Student: This site on MinD, the septum site-determining protein of Thermoanaerobacter, mixes exposed aromatic rings with charged side chains and open loop backbone. How does a minibinder cover the greasy parts while satisfying the polar ones?

The target: MRTVYWSAGETAYKTLLAIKEAEKTNSILVDFKEFFPSIHKYFGIDYVPKTELLEFIKRGKTDIELFLSVRKKVRLFTGFNIEDSLKFNTEDMMKIIEMLGPDAVFDTNGGIFFSSTYAALKNADKIYVVMEPFELSYYTTSEYIRFLIQQWDIPADIMIGVVIGKGDVDAAAAVTGLKRVIRERI

The starting binder: MSSYVRLFRLFIRDLEEVIRMMEDFGVDDPDAVIRIILKFFKQFLKHLKDIAKKDFDDDDEDDRRRRR

Folding the sequences together gives this model.
């Protein structure tokens, strides 16, 4: 199952939840953020450059394992730094998702203006929509969700709201219109 | 709220976020900054085109319904 963690704005909460889920499910942990990938820092390991991966895609090769790092029994794809982000387009991102296989947990850039975020959301089996514990976050998230449903044709029924800590789950559900909203502690 | 107004508001918010991230990470190469911003404007243009396409498709459906 491809599980995607997304938020309207950039937040470490979605990244921490993605790490926890990948550890729990023994899935490939995918930092699918552009420009400023962060998960490798949480594990204390180096970013892996993606220059050769672009050549693999151009040649139709499918072996992703060469670009995964292993730490604490988690297989990690370390994302895209600035240089790498400028070389990959949406089609390349879709191909990488195929190469990563069906069992992966994705951390994404917040918002809607990253090719990697679009690719991850369009190929998700489940989307966790992470919100901060206050009403402004719920209203902001609602605006983005409407865009995802109407413009990107992403099914609302695969979206699960996530409220952090002591946030009001019922208010989040009412404002966003999501059928499921859960609470998570970090 | 129109789809164009919503897109414009979301673009402003996301652009402010990217600028903040570049400042926080100390991105000071002007060429890198221009390319990151250009990529953002390309995505904004794509979203504008997608909204315009859906508006034209909806108008076509409305015209067909009115003929019957």
């Amino acid at each position: 199952m491809r599980t995607v963690y997304w938020s309207a704005g950039e937040t470490a909460y979605k990244t921490l939840l993605a790490i926890k889920e990948a550890e729990k499910t023994n899935s490939i942990l995918v930092d699918f953020k552009e420009f400023f990938p962060s998960i490798h820092k949480y594990f204390g390991i180096d970013y892996v450059p993606k220059t050769e991966l672009l050549e693999f895609i151009k040649r139709g090769k499918t072996d992703i394992e060469l670009f995964l790092s292993v730490r604490k029994k988690v297989r990690l794809f370390t994302g895209f730094n600035i240089e790498d982000s400028l070389k990959f387009n949406t089609e390349d991102m879709m191909k990488i998702i195929e190469m990563l296989g069906p069992d992966a947990v994705f951390d994404t850039n917040g918002g809607i203006f990253f090719s990697s975020t679009y690719a991850a959301l369009k190929n998700a089996d489940k989307i966790y929509v992470v919100m901060e514990p206050f009403e402004l976050s719920y209203y902001t998230t609602s605006e983005y969700i409407r865009f995802l449903i109407q413009q990107w044709d992403i099914p609302a029924d695969i979206m699960i709201g996530v409220v952090i800590g002591k946030g009001d789950v019922d208010a989040a559900a009412a404002v966003t219109g999501l059928k499921r909203v859960i609470r998570e502690r970090i | 709220m129109s789809s164009y107004v919503r897109l414009f508001r979301l673009f402003i918010r996301d652009l402010e976020e990217v600028i903040r991230m570049m400042e926080d990470f100390g991105v000071d190469d002007p060429d890198a900054v221009i390319r990151i911003i250009l990529k953002f404007f390309k995505q904004f243009l794509k979203h504008l085109k997608d909204i315009a396409k859906k508006d034209f498709d909806d108008d076509d459906e409305d015209d067909r319904r009115r003929r019957r």

Tutor: We can compare substitutions, each trial building on the current lead. All structures and outcomes here are computed, and none is measured. Substituted residues are the binder's, and the partners they touch are the target's.

Student: The first trial changes arginine 9 to tyrosine and aspartate 14 to valine. Arg9 grazes Glu143, while Asp14 touches Phe113 and hydrogen-bonds to Tyr144 and the Ile112 backbone. What happens?

Tutor: Predicted binding is greatly reduced, with no reliable placement of the binder. Valine cannot make aspartate's hydrogen bonds, a plausible cause, though Tyr9 may contribute.

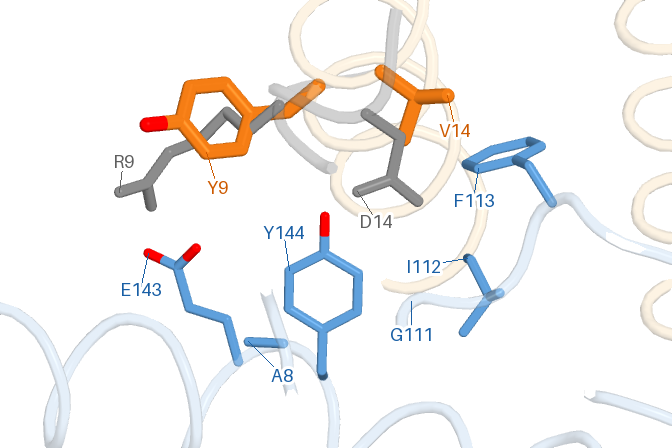
Aspartate 14 to valine and arginine 9 to tyrosine, with old side chains gray, new ones orange, and target residues including Ile112, Glu143 and Tyr144 blue. These views use one predicted model apiece and draw its polar contacts as dashes; only those that persist from model to model count as bonds in the text.

Student: What about leucine 7 to phenylalanine with isoleucine 36 to leucine? Leu7 rests on Phe113 and Phe147, Ile36 on Phe35 and Ile82.

Tutor: Predicted binding is essentially unchanged. Phe7 trades Phe113 for Ile112, and Leu36 keeps only Phe35. One greasy arrangement seems to replace another, and the starting design remains the current lead.

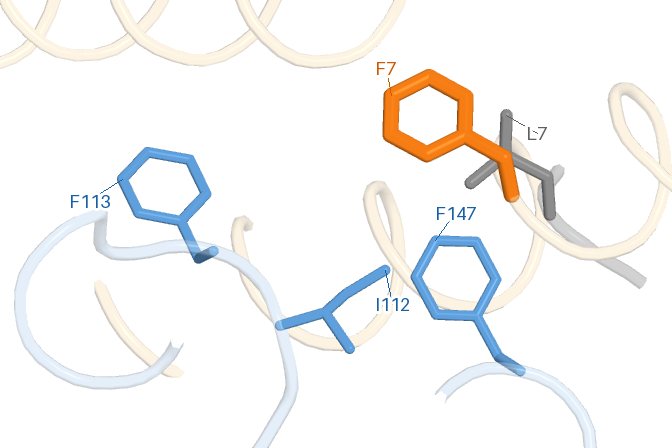
Leucine 7 to phenylalanine, beside target Ile112, Phe113 and Phe147.

Student: And leucine 10 to serine with glutamate 17 to aspartate? Leu10 sits among Ile112, Tyr144 and Phe147; Glu17 hydrogen-bonds to the Glu10 backbone.

Tutor: This design is less likely to bind, by the model. Asp17 keeps that bond, but Ser10 reaches only Tyr144, probably leaving nonpolar surface uncovered.

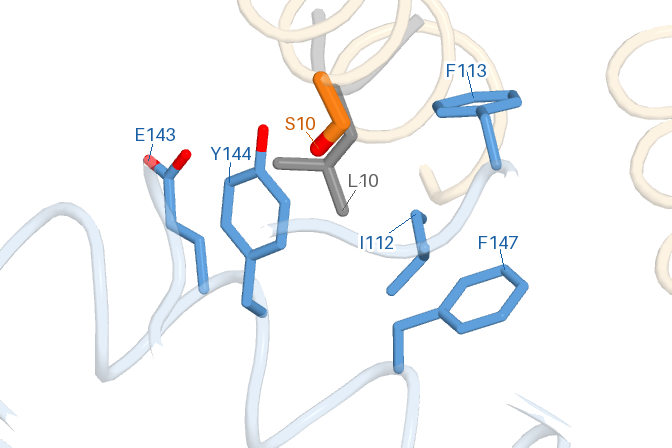
Leucine 10 to serine, near target Ile112, Tyr144 and Phe147.

Student: Suppose we change that leucine 10 to tryptophan, and valine 18, which touches Phe114, to glutamine?

Tutor: Predicted binding is sharply reduced, and no dependable complex emerges. Tryptophan may be too bulky, or glutamine too polar for Phe114.

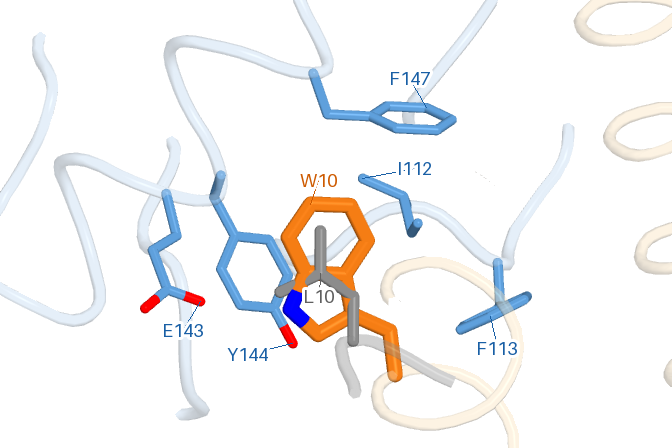
Leucine 10 to tryptophan, with target Ile112, Tyr144 and Phe147.

Student: How about leucine 10 to isoleucine, plus isoleucine 36 to tyrosine beside Phe35 and Ile82?

Tutor: By the model, it is far less likely to bind. Ile10 keeps leucine's partners, while Tyr36 meets Phe35 and Phe114, and binder Phe40 loses Phe114. The larger ring may disturb its neighbors, although isoleucine's branching could also matter.

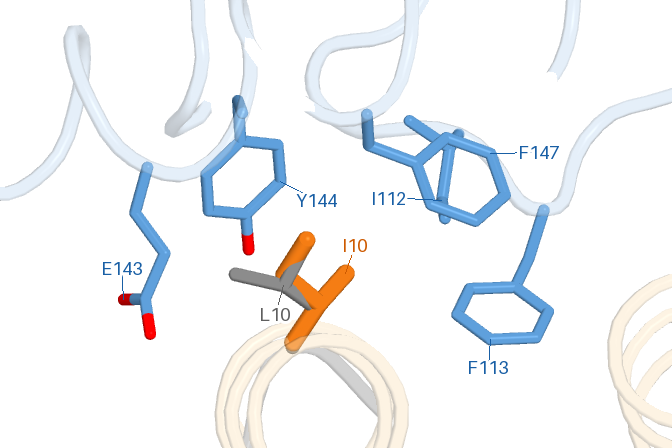
Leucine 10 to isoleucine, among target Ile112, Tyr144 and Phe147.

Student: Next come arginine 6 to serine and phenylalanine 11 to tyrosine. Arg6 forms a salt bridge with Glu143 but lies against the like-charged Arg146; Phe11 touches Phe113.

Tutor: Predicted binding is greatly reduced. Ser6 loses the bridge, and although Tyr11 touches Ile112 and Phe113, binder Gln43, Phe44 and His47 all lose Phe113. The added hydroxyl may upset the packing around that ring.

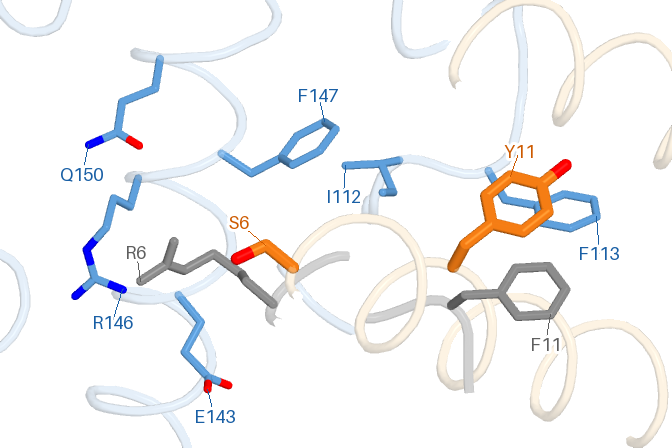
Arginine 6 to serine and phenylalanine 11 to tyrosine, with target Phe113, Glu143 and Arg146.

Student: What of leucine 10 to methionine, in the Ile112, Tyr144 and Phe147 patch, with phenylalanine 25 to asparagine, against Phe36?

Tutor: Predicted binding is improved, and both substitutions enter the current lead. Met10 keeps those partners, adds Glu143 and makes a backbone hydrogen bond to Tyr144. Asn25 still touches Phe36, and binder Arg13 takes over the Glu143 bridge from Arg6. Flexible methionine may fit better, but either substitution could be responsible.

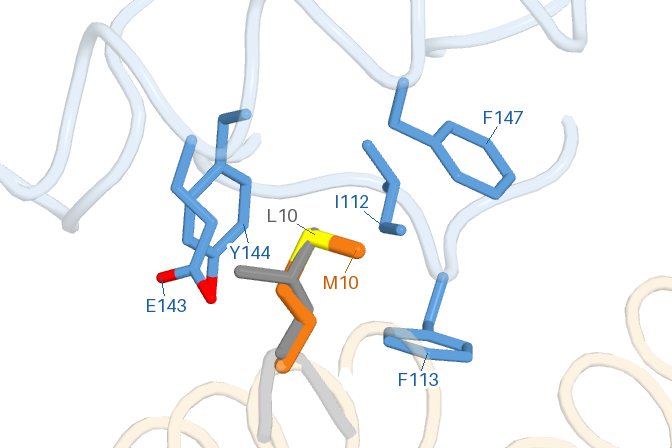
Leucine 10 to methionine, among target Ile112, Glu143, Tyr144 and Phe147.

Student: Then glutamate 17 to tyrosine and valine 18 to alanine? Glu17 now only brushes Glu10, and Val18 leans on Phe114.

Tutor: That reduces predicted binding. Tyr17 lies against Gly9 and Glu10, but Ala18 has no lasting contact, so uncovering Phe114 may be the cost.

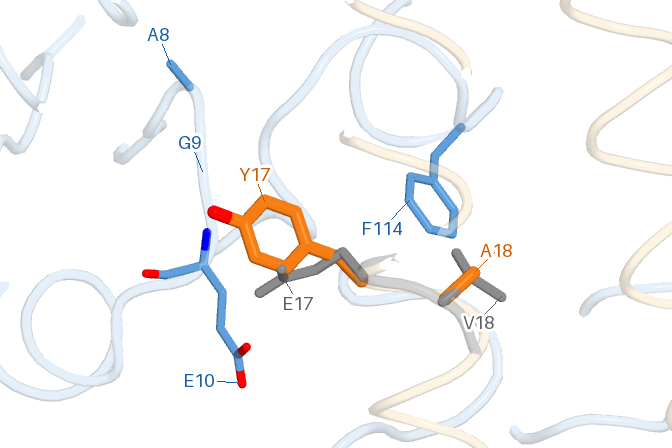
Glutamate 17 to tyrosine and valine 18 to alanine, with target Gly9, Glu10 and Phe114.

Student: And arginine 9 to methionine with arginine 35 to leucine? Arg9 now pairs with Glu143; Arg35 touches Leu86.

Tutor: It is about as likely to bind, by the model, so neither is kept. Leu35 still covers Leu86, while Met9 finds no stable partner. Perhaps binder Arg13 is enough to balance Glu143.

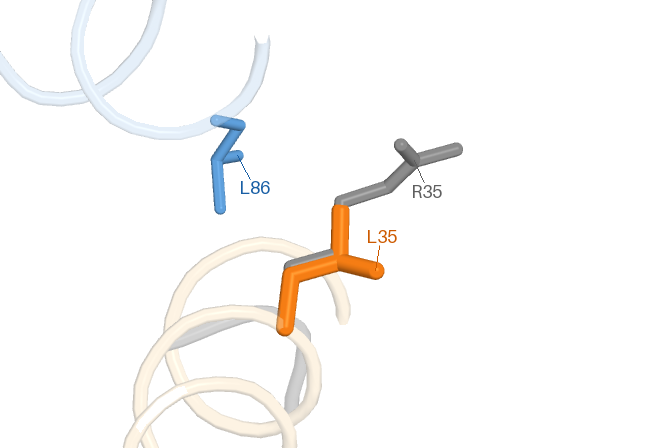
Arginine 35 to leucine, beside target Leu86.

Student: Consider arginine 6 to histidine and lysine 54 to asparagine. Arg6 sits near Arg146; Lys54 touches Gln151, pairs with Asp153 and hydrogen-bonds to the Gln150 backbone.

Tutor: Predicted binding is roughly unchanged, and the current lead stays. His6 hydrogen-bonds to Glu143 and Asn54 to Gln151, possibly offsetting the lost salt bridge.

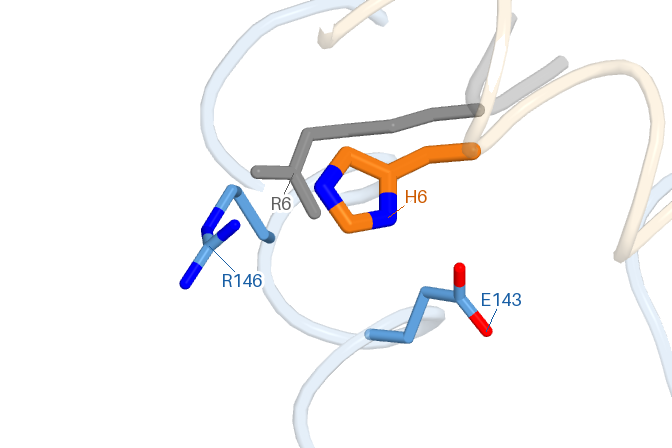
Arginine 6 to histidine, near target Glu143 and Arg146.

Student: What if leucine 7 to phenylalanine comes with phenylalanine 11 to asparagine? Both old residues touch Phe113, and Leu7 also meets Phe147.

Tutor: The design is much less likely to bind, by the model. Phe7 contacts Ile112 and Phe147, Asn11 merely skims Ile112, and binder Gln43 and Phe44 lose Phe113. Since Phe7 is tolerated in the earlier pairing, removing Phe11 is the likelier cause.

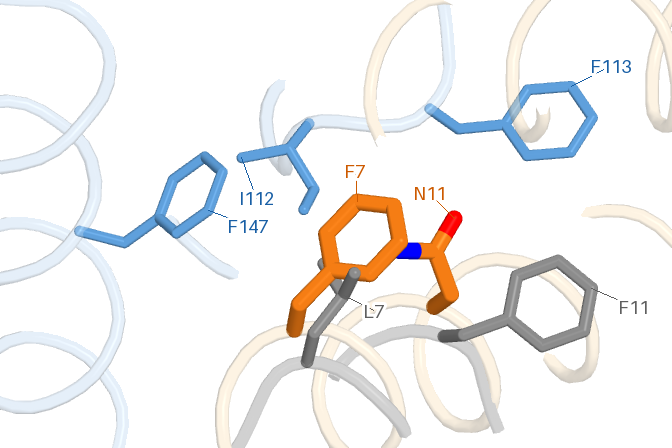
Leucine 7 to phenylalanine and phenylalanine 11 to asparagine, with target Ile112, Phe113 and Phe147.

Student: And that leucine 7 to tyrosine, with arginine 13 to lysine? Arg13 touches Thr140, bridges to Glu143 and hydrogen-bonds to Tyr144.

Tutor: Predicted binding is reduced. Tyr7 keeps leucine's partners; Lys13 lies on Thr140 and Tyr144 but makes neither polar link. Arginine's broad guanidinium group may be better at reaching both.

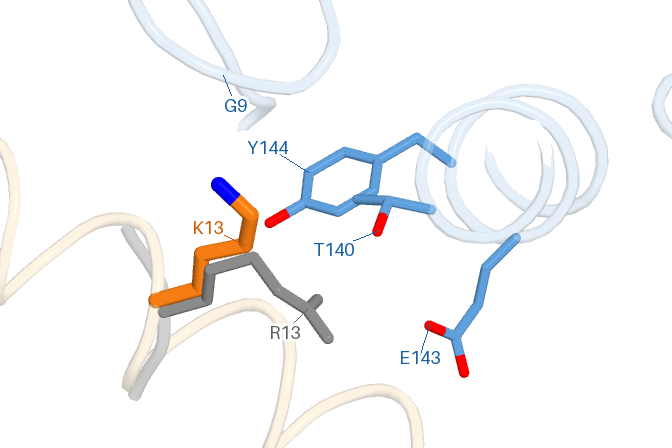
Arginine 13 to lysine, beside target Thr140, Glu143 and Tyr144.

Student: On the second helix, what about phenylalanine 40 to methionine and histidine 47 to phenylalanine? Phe40 covers Phe113 and Phe114. His47 hydrogen-bonds to the Ile112 backbone and touches Phe113, Phe147 and Trp152.

Tutor: This version is more likely to bind, by the model, and becomes the current lead. Met40 keeps Phe114, Phe47 nestles among Ile112, Phe113, Tyr118 and Trp152, and binder Asp14 gains a hydrogen bond to the Phe113 backbone. A nonpolar ring plausibly suits that aromatic pocket, though Met40 may share the credit.

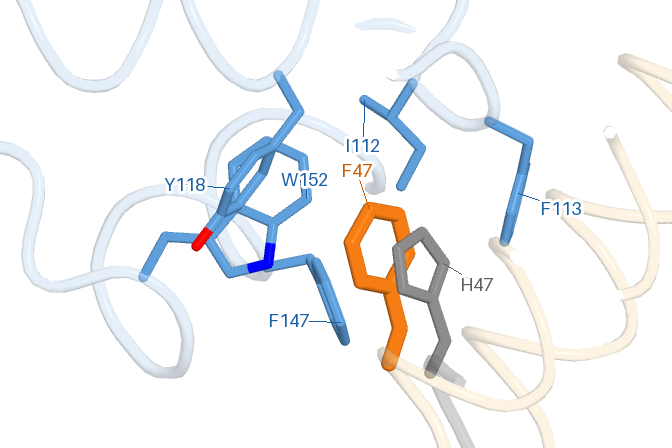
Histidine 47 to phenylalanine, among target Ile112, Phe113, Tyr118 and Trp152.

Student: Now valine 18 to leucine and glutamine 43 to methionine? Both old residues touch Phe114; Gln43 also meets Phe113 and hydrogen-bonds to Ser115.

Tutor: They leave predicted binding about unchanged and are not kept. Leu18 retains Phe114, and Met43 adds Tyr118, apparently trading a hydrogen bond for packing of similar worth.

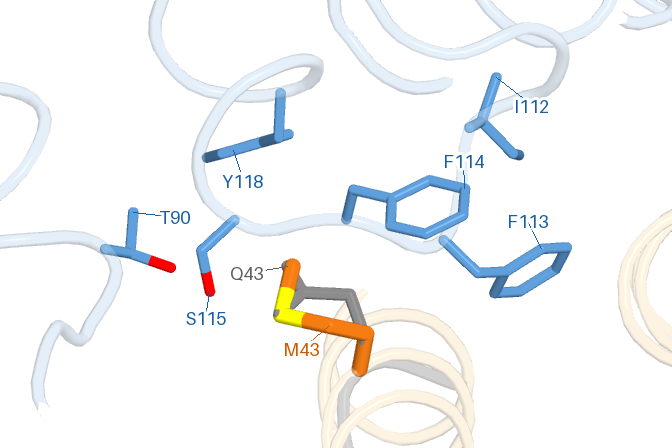
Glutamine 43 to methionine, with target Phe113, Phe114, Ser115 and Tyr118.

Student: How do phenylalanine 11 to isoleucine and isoleucine 36 to alanine fare? Phe11 rests on Phe113, Ile36 on Phe35 and Ile82.

Tutor: Predicted binding is strongly reduced. Ile11 touches Ile112 instead, Ala36 loses Ile82, and binder Leu7 and Met10 lose Phe113. Both smaller side chains probably leave gaps.

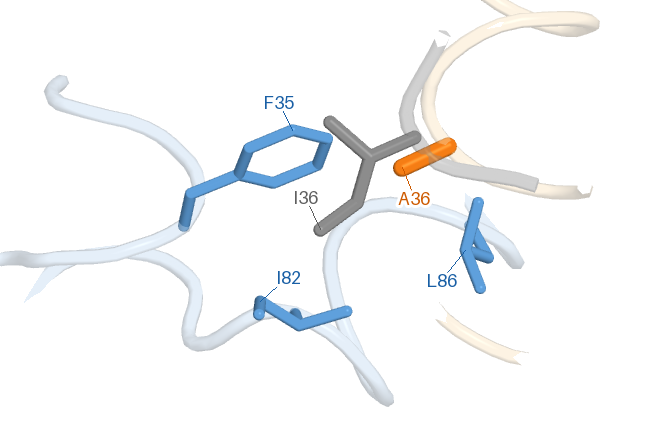
Isoleucine 36 to alanine, near target Phe35, Ile82 and Leu86.

Student: Take lysine 39 to isoleucine and isoleucine 51 to arginine. Lys39 pairs with Glu34 and hydrogen-bonds to the Ser85 and Phe88 backbones; Ile51 touches Phe147 and Gln151.

Tutor: By the model, this is far less likely to bind. Ile39 touches Phe35 and Leu86 without any polar links, and Arg51 loses Phe147. Each new side chain seems chemically mismatched to its surroundings.

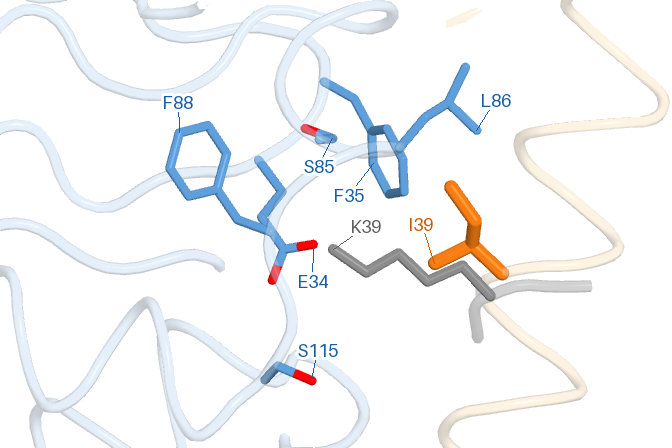
Lysine 39 to isoleucine, with target Glu34, Phe35, Ser85 and Leu86.

Student: What about that lysine 39 to glutamine, with arginine 6 to glutamate? Arg6 lies against Glu143, near Arg146.

Tutor: Predicted binding is reduced. Glu6 gains a salt bridge to Arg146, but Gln39 only rests on Phe35 and Leu86. Losing lysine's polar network is again a likely cost.

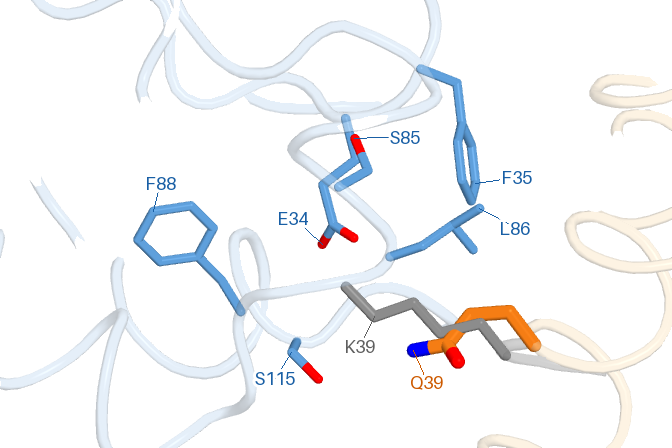
Lysine 39 to glutamine, with target Glu34, Ser85, Leu86 and Phe88.

Student: And arginine 9 to lysine with methionine 10 to valine? Arg9 pairs with Glu143; Met10 spans Ile112, Phe113, Glu143, Tyr144 and Phe147.

Tutor: It is less likely to bind, by the model. Lys9 holds no consistent contact, and Val10 loses Ile112 and Glu143, perhaps because it is too short.

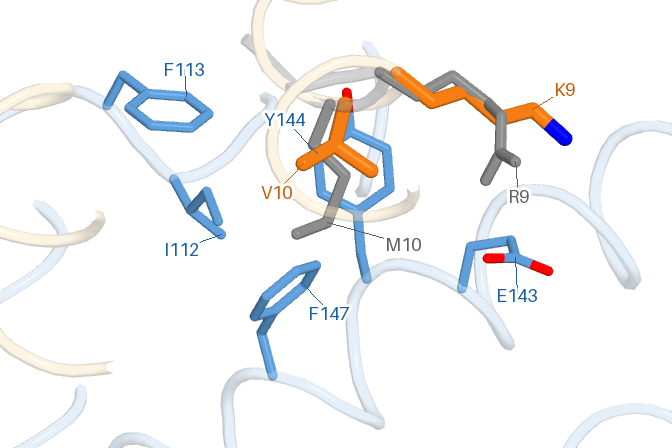
Methionine 10 to valine and arginine 9 to lysine, near target Ile112, Glu143 and Tyr144.

Student: Which design is best overall?

Tutor: The one carrying Met10, Asn25, Met40 and Phe47. Its predicted binding is greatly improved over the start, with a confidently modelled interface.

Its sequence: MSSYVRLFRMFIRDLEEVIRMMEDNGVDDPDAVIRIILKMFKQFLKFLKDIAKKDFDDDDEDDRRRRR

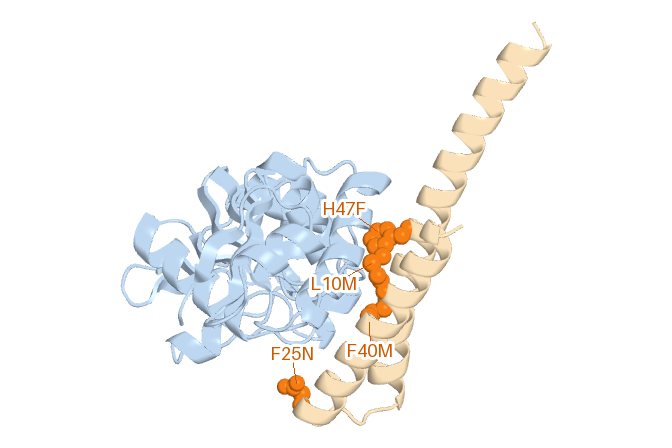
The final complex, with the target pale blue, the binder pale orange and the substituted side chains as orange spheres.

Student: So what does this target want from a binder?

Tutor: Substitutions come in pairs here, so individual roles are inferred. The predictions favor nonpolar cover around target Ile112, Phe113 and Phe114, supplied by binder Met10, Phe11, Met40 and Phe47, with valine or leucine at 18. Isoleucine or leucine at 36 suits target Phe35.

They also favor well-placed polar groups on the binder: Asp14 against the target's loop backbone and Tyr144, Arg13 beside Glu143, and Lys39 reaching Glu34 and nearby backbone. Binder positions 9, 35, 43 and 54 appear more forgiving. The predictions disfavor small, beta-branched or very bulky residues at 10, alanine or tyrosine at 36, replacing Phe11, and giving up those polar anchors.